# A nanobody against a VapC family toxin

The target, a type II toxin-antitoxin system VapC family toxin from a Verrucomicrobiae bacterium, presents a largely helical site where aliphatic and aromatic side chains lie among polar groups. The chemical problem is to cover the nonpolar surface closely without burying hydrogen-bonding groups that then lack partners.

Target sequence, possibly one domain of the protein: MEGTFRRRIDEGNPVGDMTLIDTNILIDIWTQDPNWYQWSSGEFGNCLAAGEVAINPVIAAELSLGFSSETDFQSALALANLIRLDLPFGASFRAGEAYKIYRKRGGRKTSTLPDFFIGAHAELSGIPILTRNPSGFQTYFPRVALISPKLVPAPETTRP

Starting nanobody: QVQLQESGGGLVQAGGSLRLSCTYSGQFFFNVPVGWFRQAPGKERETVATIFGGGGFTQYADAVKGRFTISRDNAKDTVYLEMNSLKPEDTAVYYCASLFPSSEDPFKINWGQGTQVTVSS

Predicted starting complex, target first:
Amino acid sequence: MEGTFRRRIDEGNPVGDMTLIDTNILIDIWTQDPNWYQWSSGEFGNCLAAGEVAINPVIAAELSLGFSSETDFQSALALANLIRLDLPFGASFRAGEAYKIYRKRGGRKTSTLPDFFIGAHAELSGIPILTRNPSGFQTYFPRVALISPKLVPAPETTRP
Amino acid sequence: QVQLQESGGGLVQAGGSLRLSCTYSGQFFFNVPVGWFRQAPGKERETVATIFGGGGFTQYADAVKGRFTISRDNAKDTVYLEMNSLKPEDTAVYYCASLFPSSEDPFKINWGQGTQVTVSS
Repeated sequence: MEGTFRRRIDEGNPVGDMTLIDTNILIDIWTQDPNWYQWSSGEFGNCLAAGEVAINPVIAAELSLGFSSETDFQSALALANLIRLDLPFGASFRAGEAYKIYRKRGGRKTSTLPDFFIGAHAELSGIPILTRNPSGFQTYFPRVALISPKLVPAPETTRP
Repeated sequence: QVQLQESGGGLVQAGGSLRLSCTYSGQFFFNVPVGWFRQAPGKERETVATIFGGGGFTQYADAVKGRFTISRDNAKDTVYLEMNSLKPEDTAVYYCASLFPSSEDPFKINWGQGTQVTVSS
């Protein structure tokens, strides 16, 4: 009856892998997105089984848009079992560099994008990102490990 | 659509134990996060413990670590809070809560009505 995987934590084995999650993972779960709920909830659970799942102030600000009160927002974050990380100041220059590259590639937005701060944070801290939209992170932060949907292989894939 | 009902509160002496229950009614989605919160007189509501993923992933407030255990029985649609080594500062109304999305209000937290726990010295 108990086919449940039991997590083994032996003395001396590394434990506590941390993953930074993209905003829309939680949005998918909370809204029961008809296309992405199953994937996002499954991978969120896999990240919790492997260690800790984290957000930062940029991600939190994006999540807050759905809530009418800070109290409800804080309760929702608690229910999601999240670690709250500060955005390191050292990520600021790298986020700006990503924006410069974005504009040079023909990007039309006139301000730094939230994903550039998220990518810079993950890169500086050496932690992976869980996202269902990997292309921007692959382009601007190629050294950051991504947990993302499996891509259909293309003959001319430029960056994994 | 989803209703949460707490039970098991009461008066207990310091050092004693209580078990709170939170029973769902309505549709229940596997892996939906559930949590216990508490509010003491004159204080803001605070998180006590949360459980996610069918019972495998829990977090606790520092003040209750090692004394309280959250658990989940999916066959009974019930989440429990086992409270041991109770202290007077644990006195509060205890609420269970969940995020159950609806098509019209996916960010609404479903709160139970609360159950009083009073710990006397």

Residues are numbered sequentially along each chain, not by an antibody convention. Substitutions are always in the binder, and each mutant is made from and compared with the working design, the best so far. All structures, and all verdicts on whether binding rises, falls or holds, come from computation rather than measurement.

1. P33I + Q59E + F107V. P33 in CDR1 rests on target L79, Q59 in CDR2 on target N81, and F107 in CDR3 on target I27, W30, T31, G66 and F67. The mutant is far less likely to bind, by the model, and has no reliable pose. Valine probably cannot span the ring's broad patch, although the other substitutions may contribute.

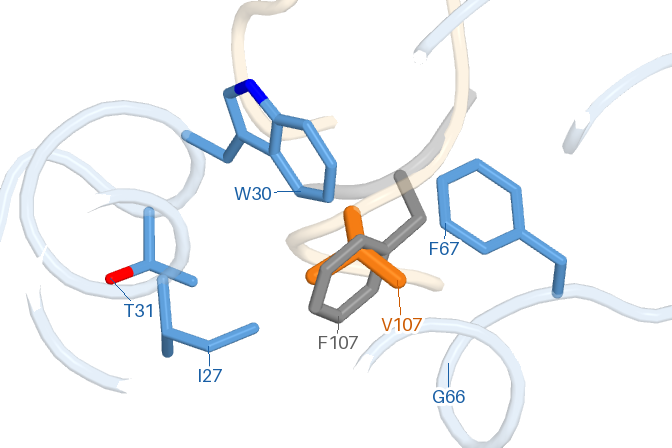
F107V beside target I27, W30, T31, G66 and F67, with the old side chain gray, the new one orange and target residues blue. Each close-up shows one of several predicted models, with close polar atoms joined by dashes; only those that persist from model to model count as bonds in the text.

2. F57N + K108R + I109M. F57 in CDR2 lies against target L48 and A49. In CDR3, K108 has no steady partner, while I109 meets target D72, S75 and A76. The modelled interaction gets stronger, and this becomes the working design. N57 retains only L48 and R108 stays free, but M109 adds target L79. Methionine's longer, flexible chain may suit this helix face, though its share of the gain is unknown.

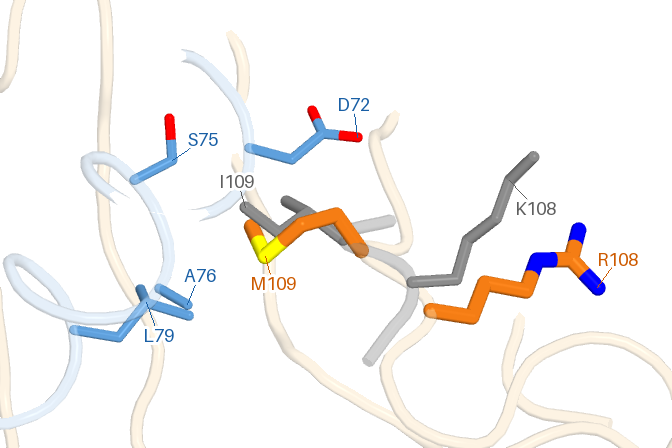
I109M and K108R with target D72, S75, A76 and L79.

3. F29T + G35Y + L99V. In CDR1, F29 now lacks a lasting contact and G35 grazes target L79, while L99 in CDR3 sits against target W30, F67 and A76. Predicted binding weakens greatly, and no dependable pose emerges. Tyrosine may crowd the space by L79, or valine may fall short of the aromatic pair.

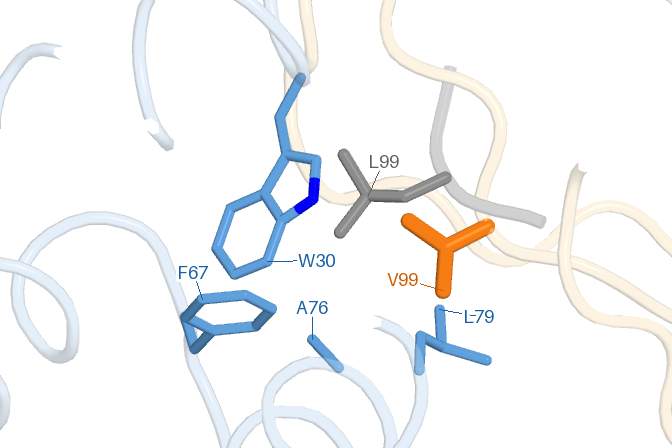
L99V with target W30, F67, A76 and L79.

4. G54K + N57F + P106R. G54 in CDR2 holds nothing steadily, N57 touches target L48, and P106 in CDR3 brushes target W30 and T31. By the model, this mutant is more likely to bind, and it is carried forward. The restored F57 covers target G45, K54 remains free, and R106 skims target G66. Binder N31 now engages target Y37, and the M109 backbone hydrogen-bonds to target D72, so the benefit may come from a small resettling of the interface.

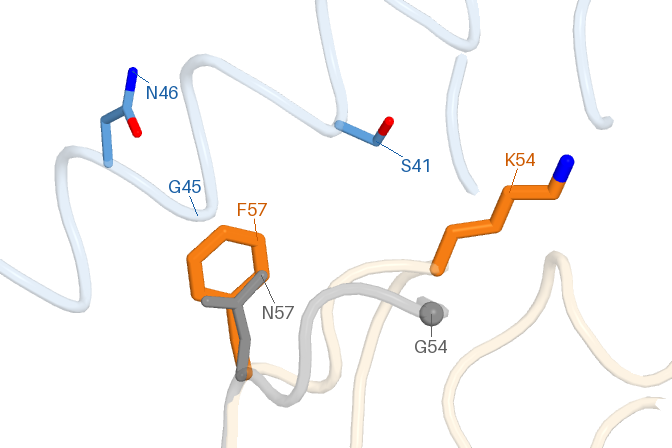
N57F and G54K near target S41, G45 and N46, with the old binder laid onto the new pose.

5. N31L + S98P + R106N. N31 in CDR1 lies on target Y37 and hydrogen-bonds to it through its backbone; S98 and R106 only skim target L79 and G66, respectively. The modelled interaction becomes much weaker, without a credible pose. Proline removes a backbone donor and could distort the base of CDR3.

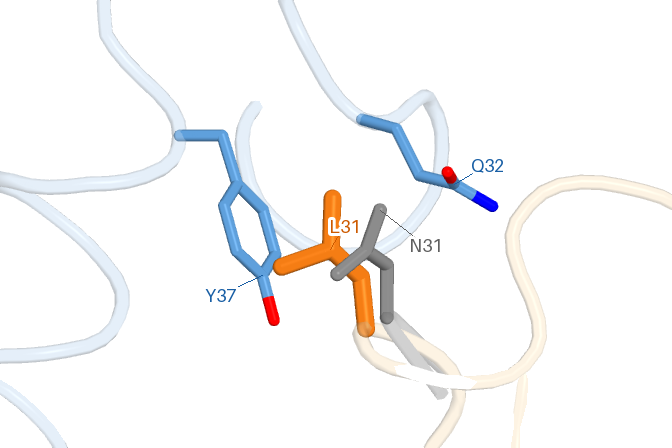
N31L near target Q32 and Y37, with the mutant laid onto the earlier pose.

6. F57R + R106K + F107L. F57 covers target G45 and R106 grazes target G66. F107 occupies its patch around target W30 and shares a backbone hydrogen bond with G66. Binding is far less likely, by the model. In a shifted pose, R57 forms a salt bridge with target E52 and several hydrogen bonds, but L107 loses target I27, T31 and the bond to G66. The new polar contacts apparently cannot repay the lost fit.

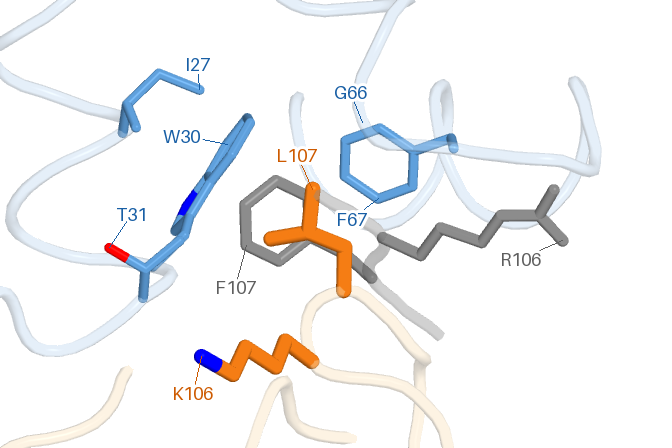
F107L and R106K with target I27, W30, T31, G66 and F67.

7. V32I + F52Y + L99D. V32 in CDR1 brushes target Q32, F52 in CDR2 contacts target I29, S41 and F44, and L99 adjoins target W30, F67 and A76. The modelled interaction weakens sharply and the pose is uncertain. Burying aspartate against aromatic rings is a likely cost, and the tyrosine hydroxyl could add another.

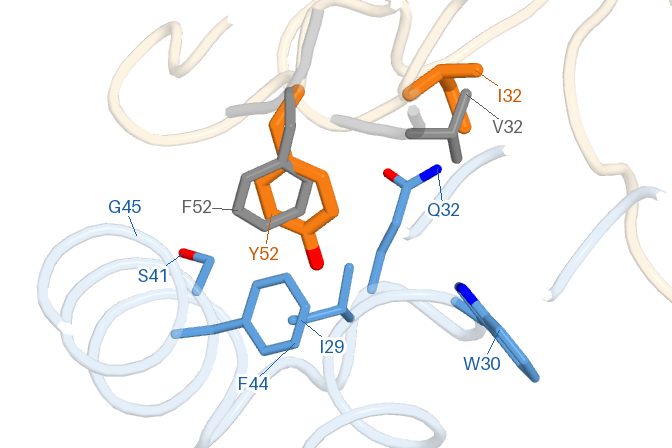
F52Y and V32I near target I29, W30, Q32, S41, F44 and G45, with the mutant laid onto the earlier pose.

8. N31I + P101R + D105N. N31 engages target Y37, while in CDR3 P101 lightly touches target W30, and D105 target G66. Predicted binding is about unchanged, so the working design stays. I31 lies against target Q32 and Y37, and R101 hydrogen-bonds to the backbone of target T31. These additions may merely offset the lost bond to Y37.

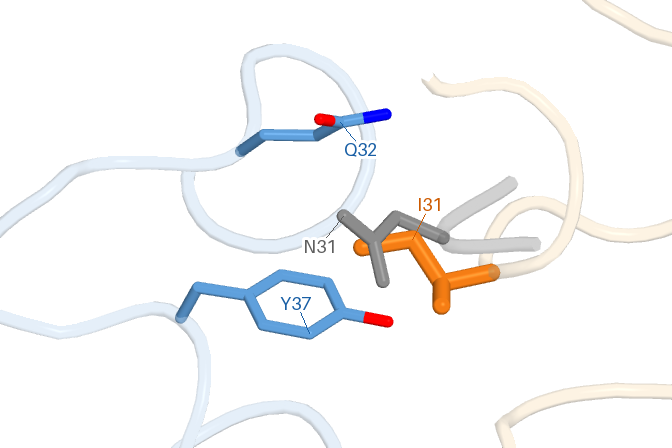
N31I with target Q32 and Y37.

9. N31S + G35R + R108I. N31 is bonded to target Y37, G35 just reaches target L79, and R108 skirts target S68 and D72. The model makes binding much less likely and settles on no pose. A large, charged side chain in place of glycine is the chief suspect, given the nonpolar L79 nearby.

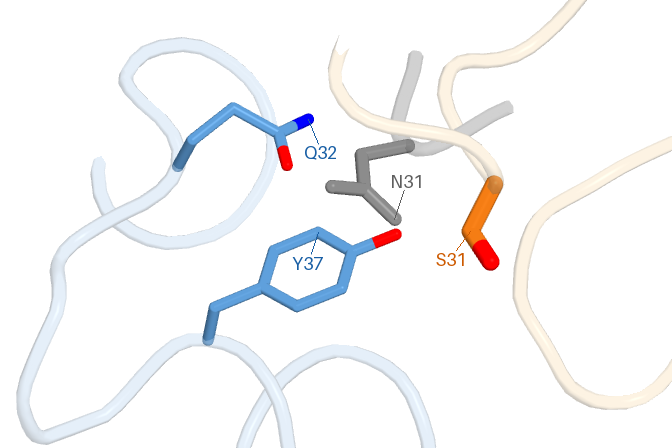
N31S with target Q32 and Y37.

10. F30L + P33I + F107T. F30 in CDR1 has no steady partner, P33 grazes target I29 and L79, and F107 spans target I27, W30, T31, G66 and F67. The modelled interaction gets weaker. I33 sits more firmly on both its neighbours, but T107 keeps only F67 and the backbone bond to G66. That bond seems an insufficient replacement for the ring's packing.

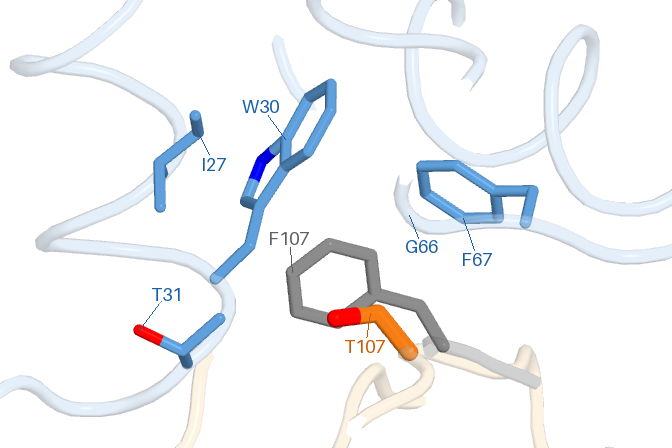
F107T with target I27, W30, T31, G66 and F67.

11. N31F + G35D + L99Y. N31 meets target Y37, G35 borders target L79, and L99 nestles against target W30, F67 and A76. By the model, this mutant is far less likely to bind, and its placement is unresolved. Tyrosine may overfill the leucine's space, and aspartate would bring charge close to L79.

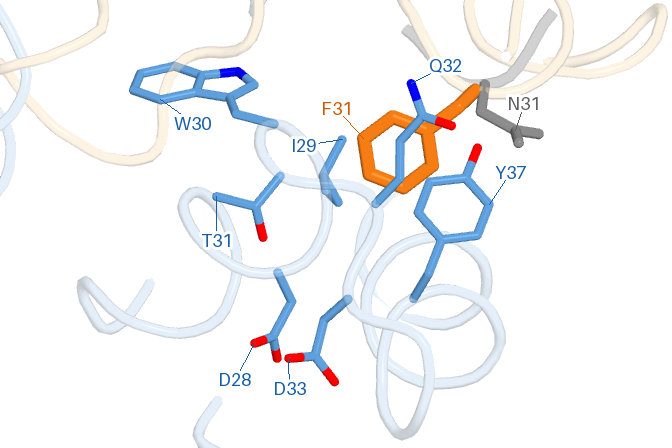
N31F near target D28 through D33 and Y37, with the mutant laid onto the earlier pose.

12. F52L + P101R + F107W. F52 touches target I29, S41 and F44, P101 brushes target W30, and F107 covers its usual patch. Here the modelled interaction is weaker. L52 retains only F44, and W107 keeps the bond to target G66 but loses target I27. Since P101R is tolerated in mutant 8, the altered shapes at 52 and 107 are the likelier causes.

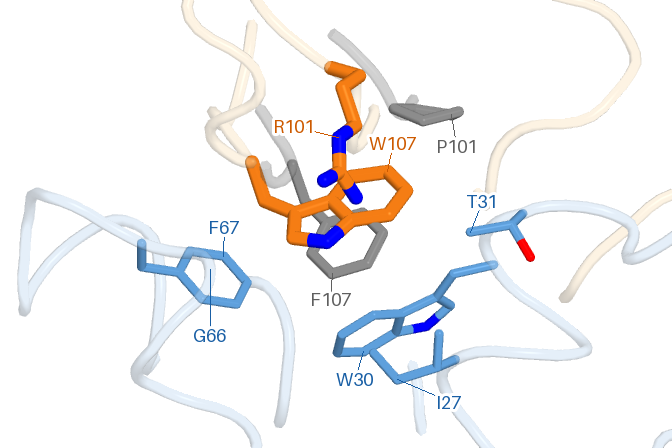
F107W and P101R with target I27, W30, T31, G66 and F67.

13. N31S + V34Y + F57Y. N31 holds target Y37, V34 in CDR1 grazes target L79, and F57 lies over target G45. The mutant is about as likely to bind, by the model, and is not adopted. S31 preserves the backbone bond to Y37, Y34 remains marginal, and Y57 adds target A49 and a hydrogen bond to target N46. Tolerance of serine here points to G35R or R108I in mutant 9.

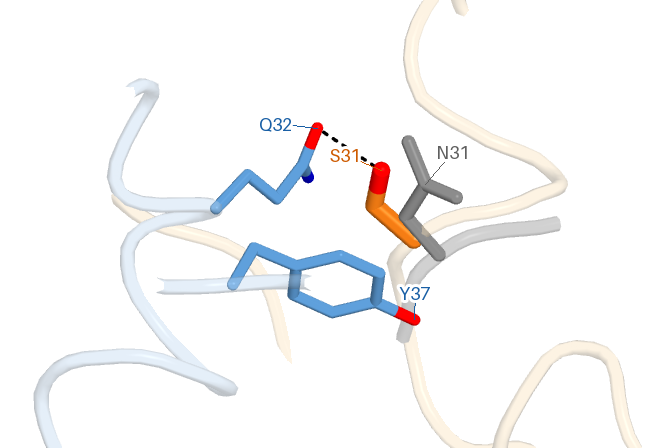
N31S with target Q32 and Y37.

14. G35N + T50K + F52E. G35 skims target L79, T50 in CDR2 rests on it, and F52 contacts target I29, S41 and F44. Predicted binding falls steeply, leaving no trustworthy pose. Two charges arrive on mostly nonpolar surface, where shedding their water is probably costly, and glycine 35 is again replaced.

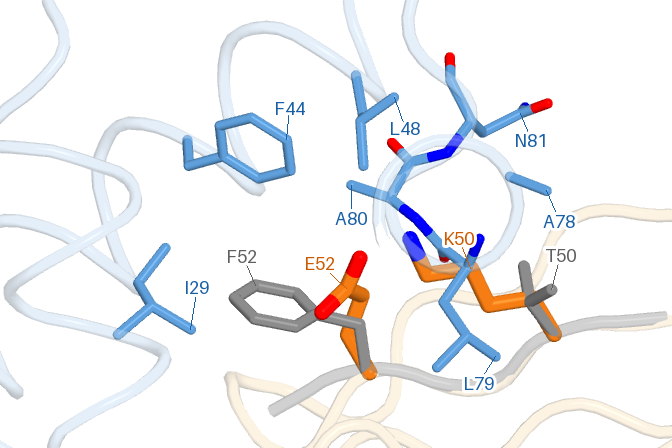
F52E and T50K near target I29, F44, L48 and A78 through N81, with the mutant laid onto the earlier pose.

15. N31L + F52G + S98R. N31 adjoins target Y37, F52 lies across target I29, S41 and F44, and S98 is at the edge of target L79. The modelled interaction is much weaker, with no convincing pose. Glycine would leave a gap over I29 and F44, though the other substitutions may also do harm.

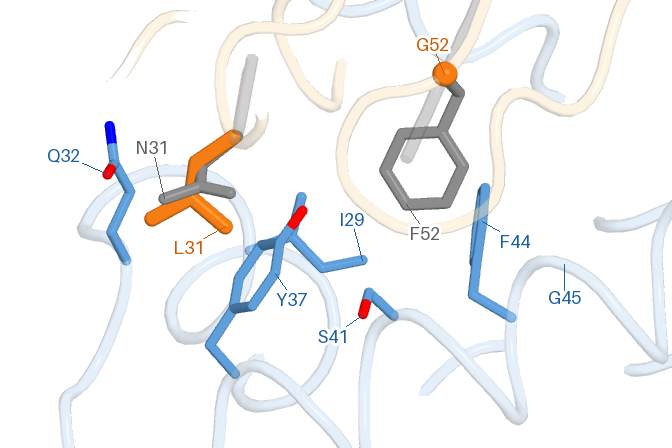
N31L and F52G near target I29, Q32, Y37, S41, F44 and G45, with the mutant laid onto the earlier pose.

16. F52M + G55D + D105R. F52 meets target I29, S41 and F44, G55 in CDR2 has no regular partner, and D105 grazes target G66. Binding becomes more likely, by the model, and the mutant is kept. M52 contacts target I29, F44 and A80, R105 reaches target I27, and D55 stays free. Binder K54 takes over target Y37 from N31, and the F30 backbone bonds to target Q32. Methionine may mould to this recess better than the other residues tried, but the gain belongs to the three substitutions together.

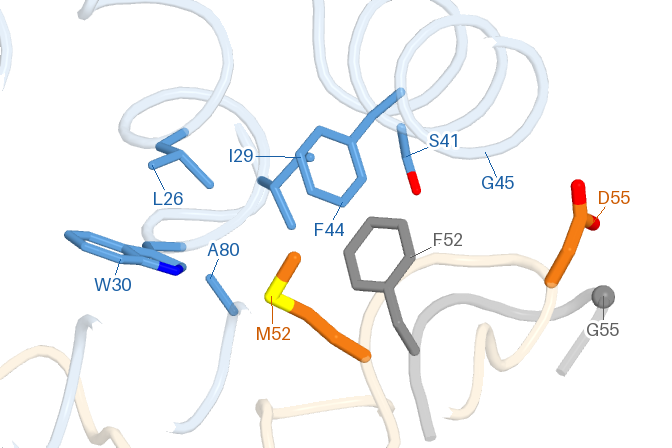
F52M and G55D with target L26, I29, W30, S41, F44, G45 and A80.

Mutant 16 is the best design overall, with a confidently modelled interface and much stronger predicted binding than the start. It carries F52M + K108R + I109M together with G54K + G55D + D105R + P106R.

Final nanobody: QVQLQESGGGLVQAGGSLRLSCTYSGQFFFNVPVGWFRQAPGKERETVATIMGKDGFTQYADAVKGRFTISRDNAKDTVYLEMNSLKPEDTAVYYCASLFPSSERRFRMNWGQGTQVTVSS

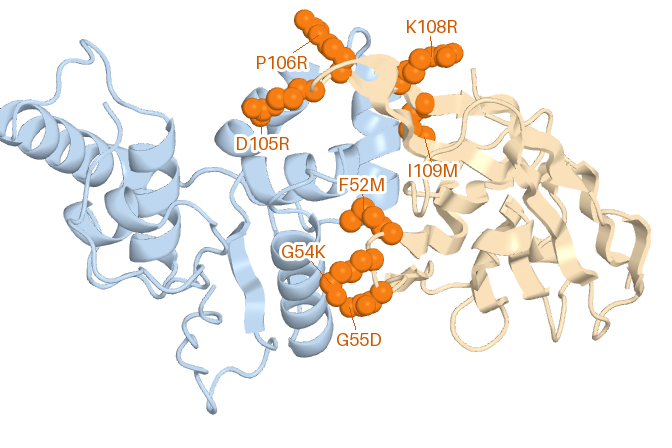
The final complex, with the target pale blue, the binder pale orange and side chains that differ from the start as orange spheres.

The predictions favor a closely fitted nonpolar core, although every preference is inferred from grouped substitutions. In CDR3, they favor phenylalanine at 107 over target I27, W30, T31, G66 and F67, leucine at 99 against target W30, F67 and A76, and methionine at 109 along the target helix from D72 to L79. In CDR2, they favor methionine at 52 against target I29, F44 and A80. Around this core, binder T50 and Q59 hydrogen-bond to target L79 and N81, and K54 engages target Y37, Q38 and S41. Binder positions 31 and 57 accept some variety, and arginine is tolerated at 105, 106 and 108.

The predictions disfavor resizing F107 or L99, removing the side chain at 52, and placing charge at 50, 52 or 99. Every mutant that replaces G35 or S98, both beside target L79, also fares badly in the model, so these are best left small. Extra hydrogen bonds appear to be no substitute for nonpolar fit.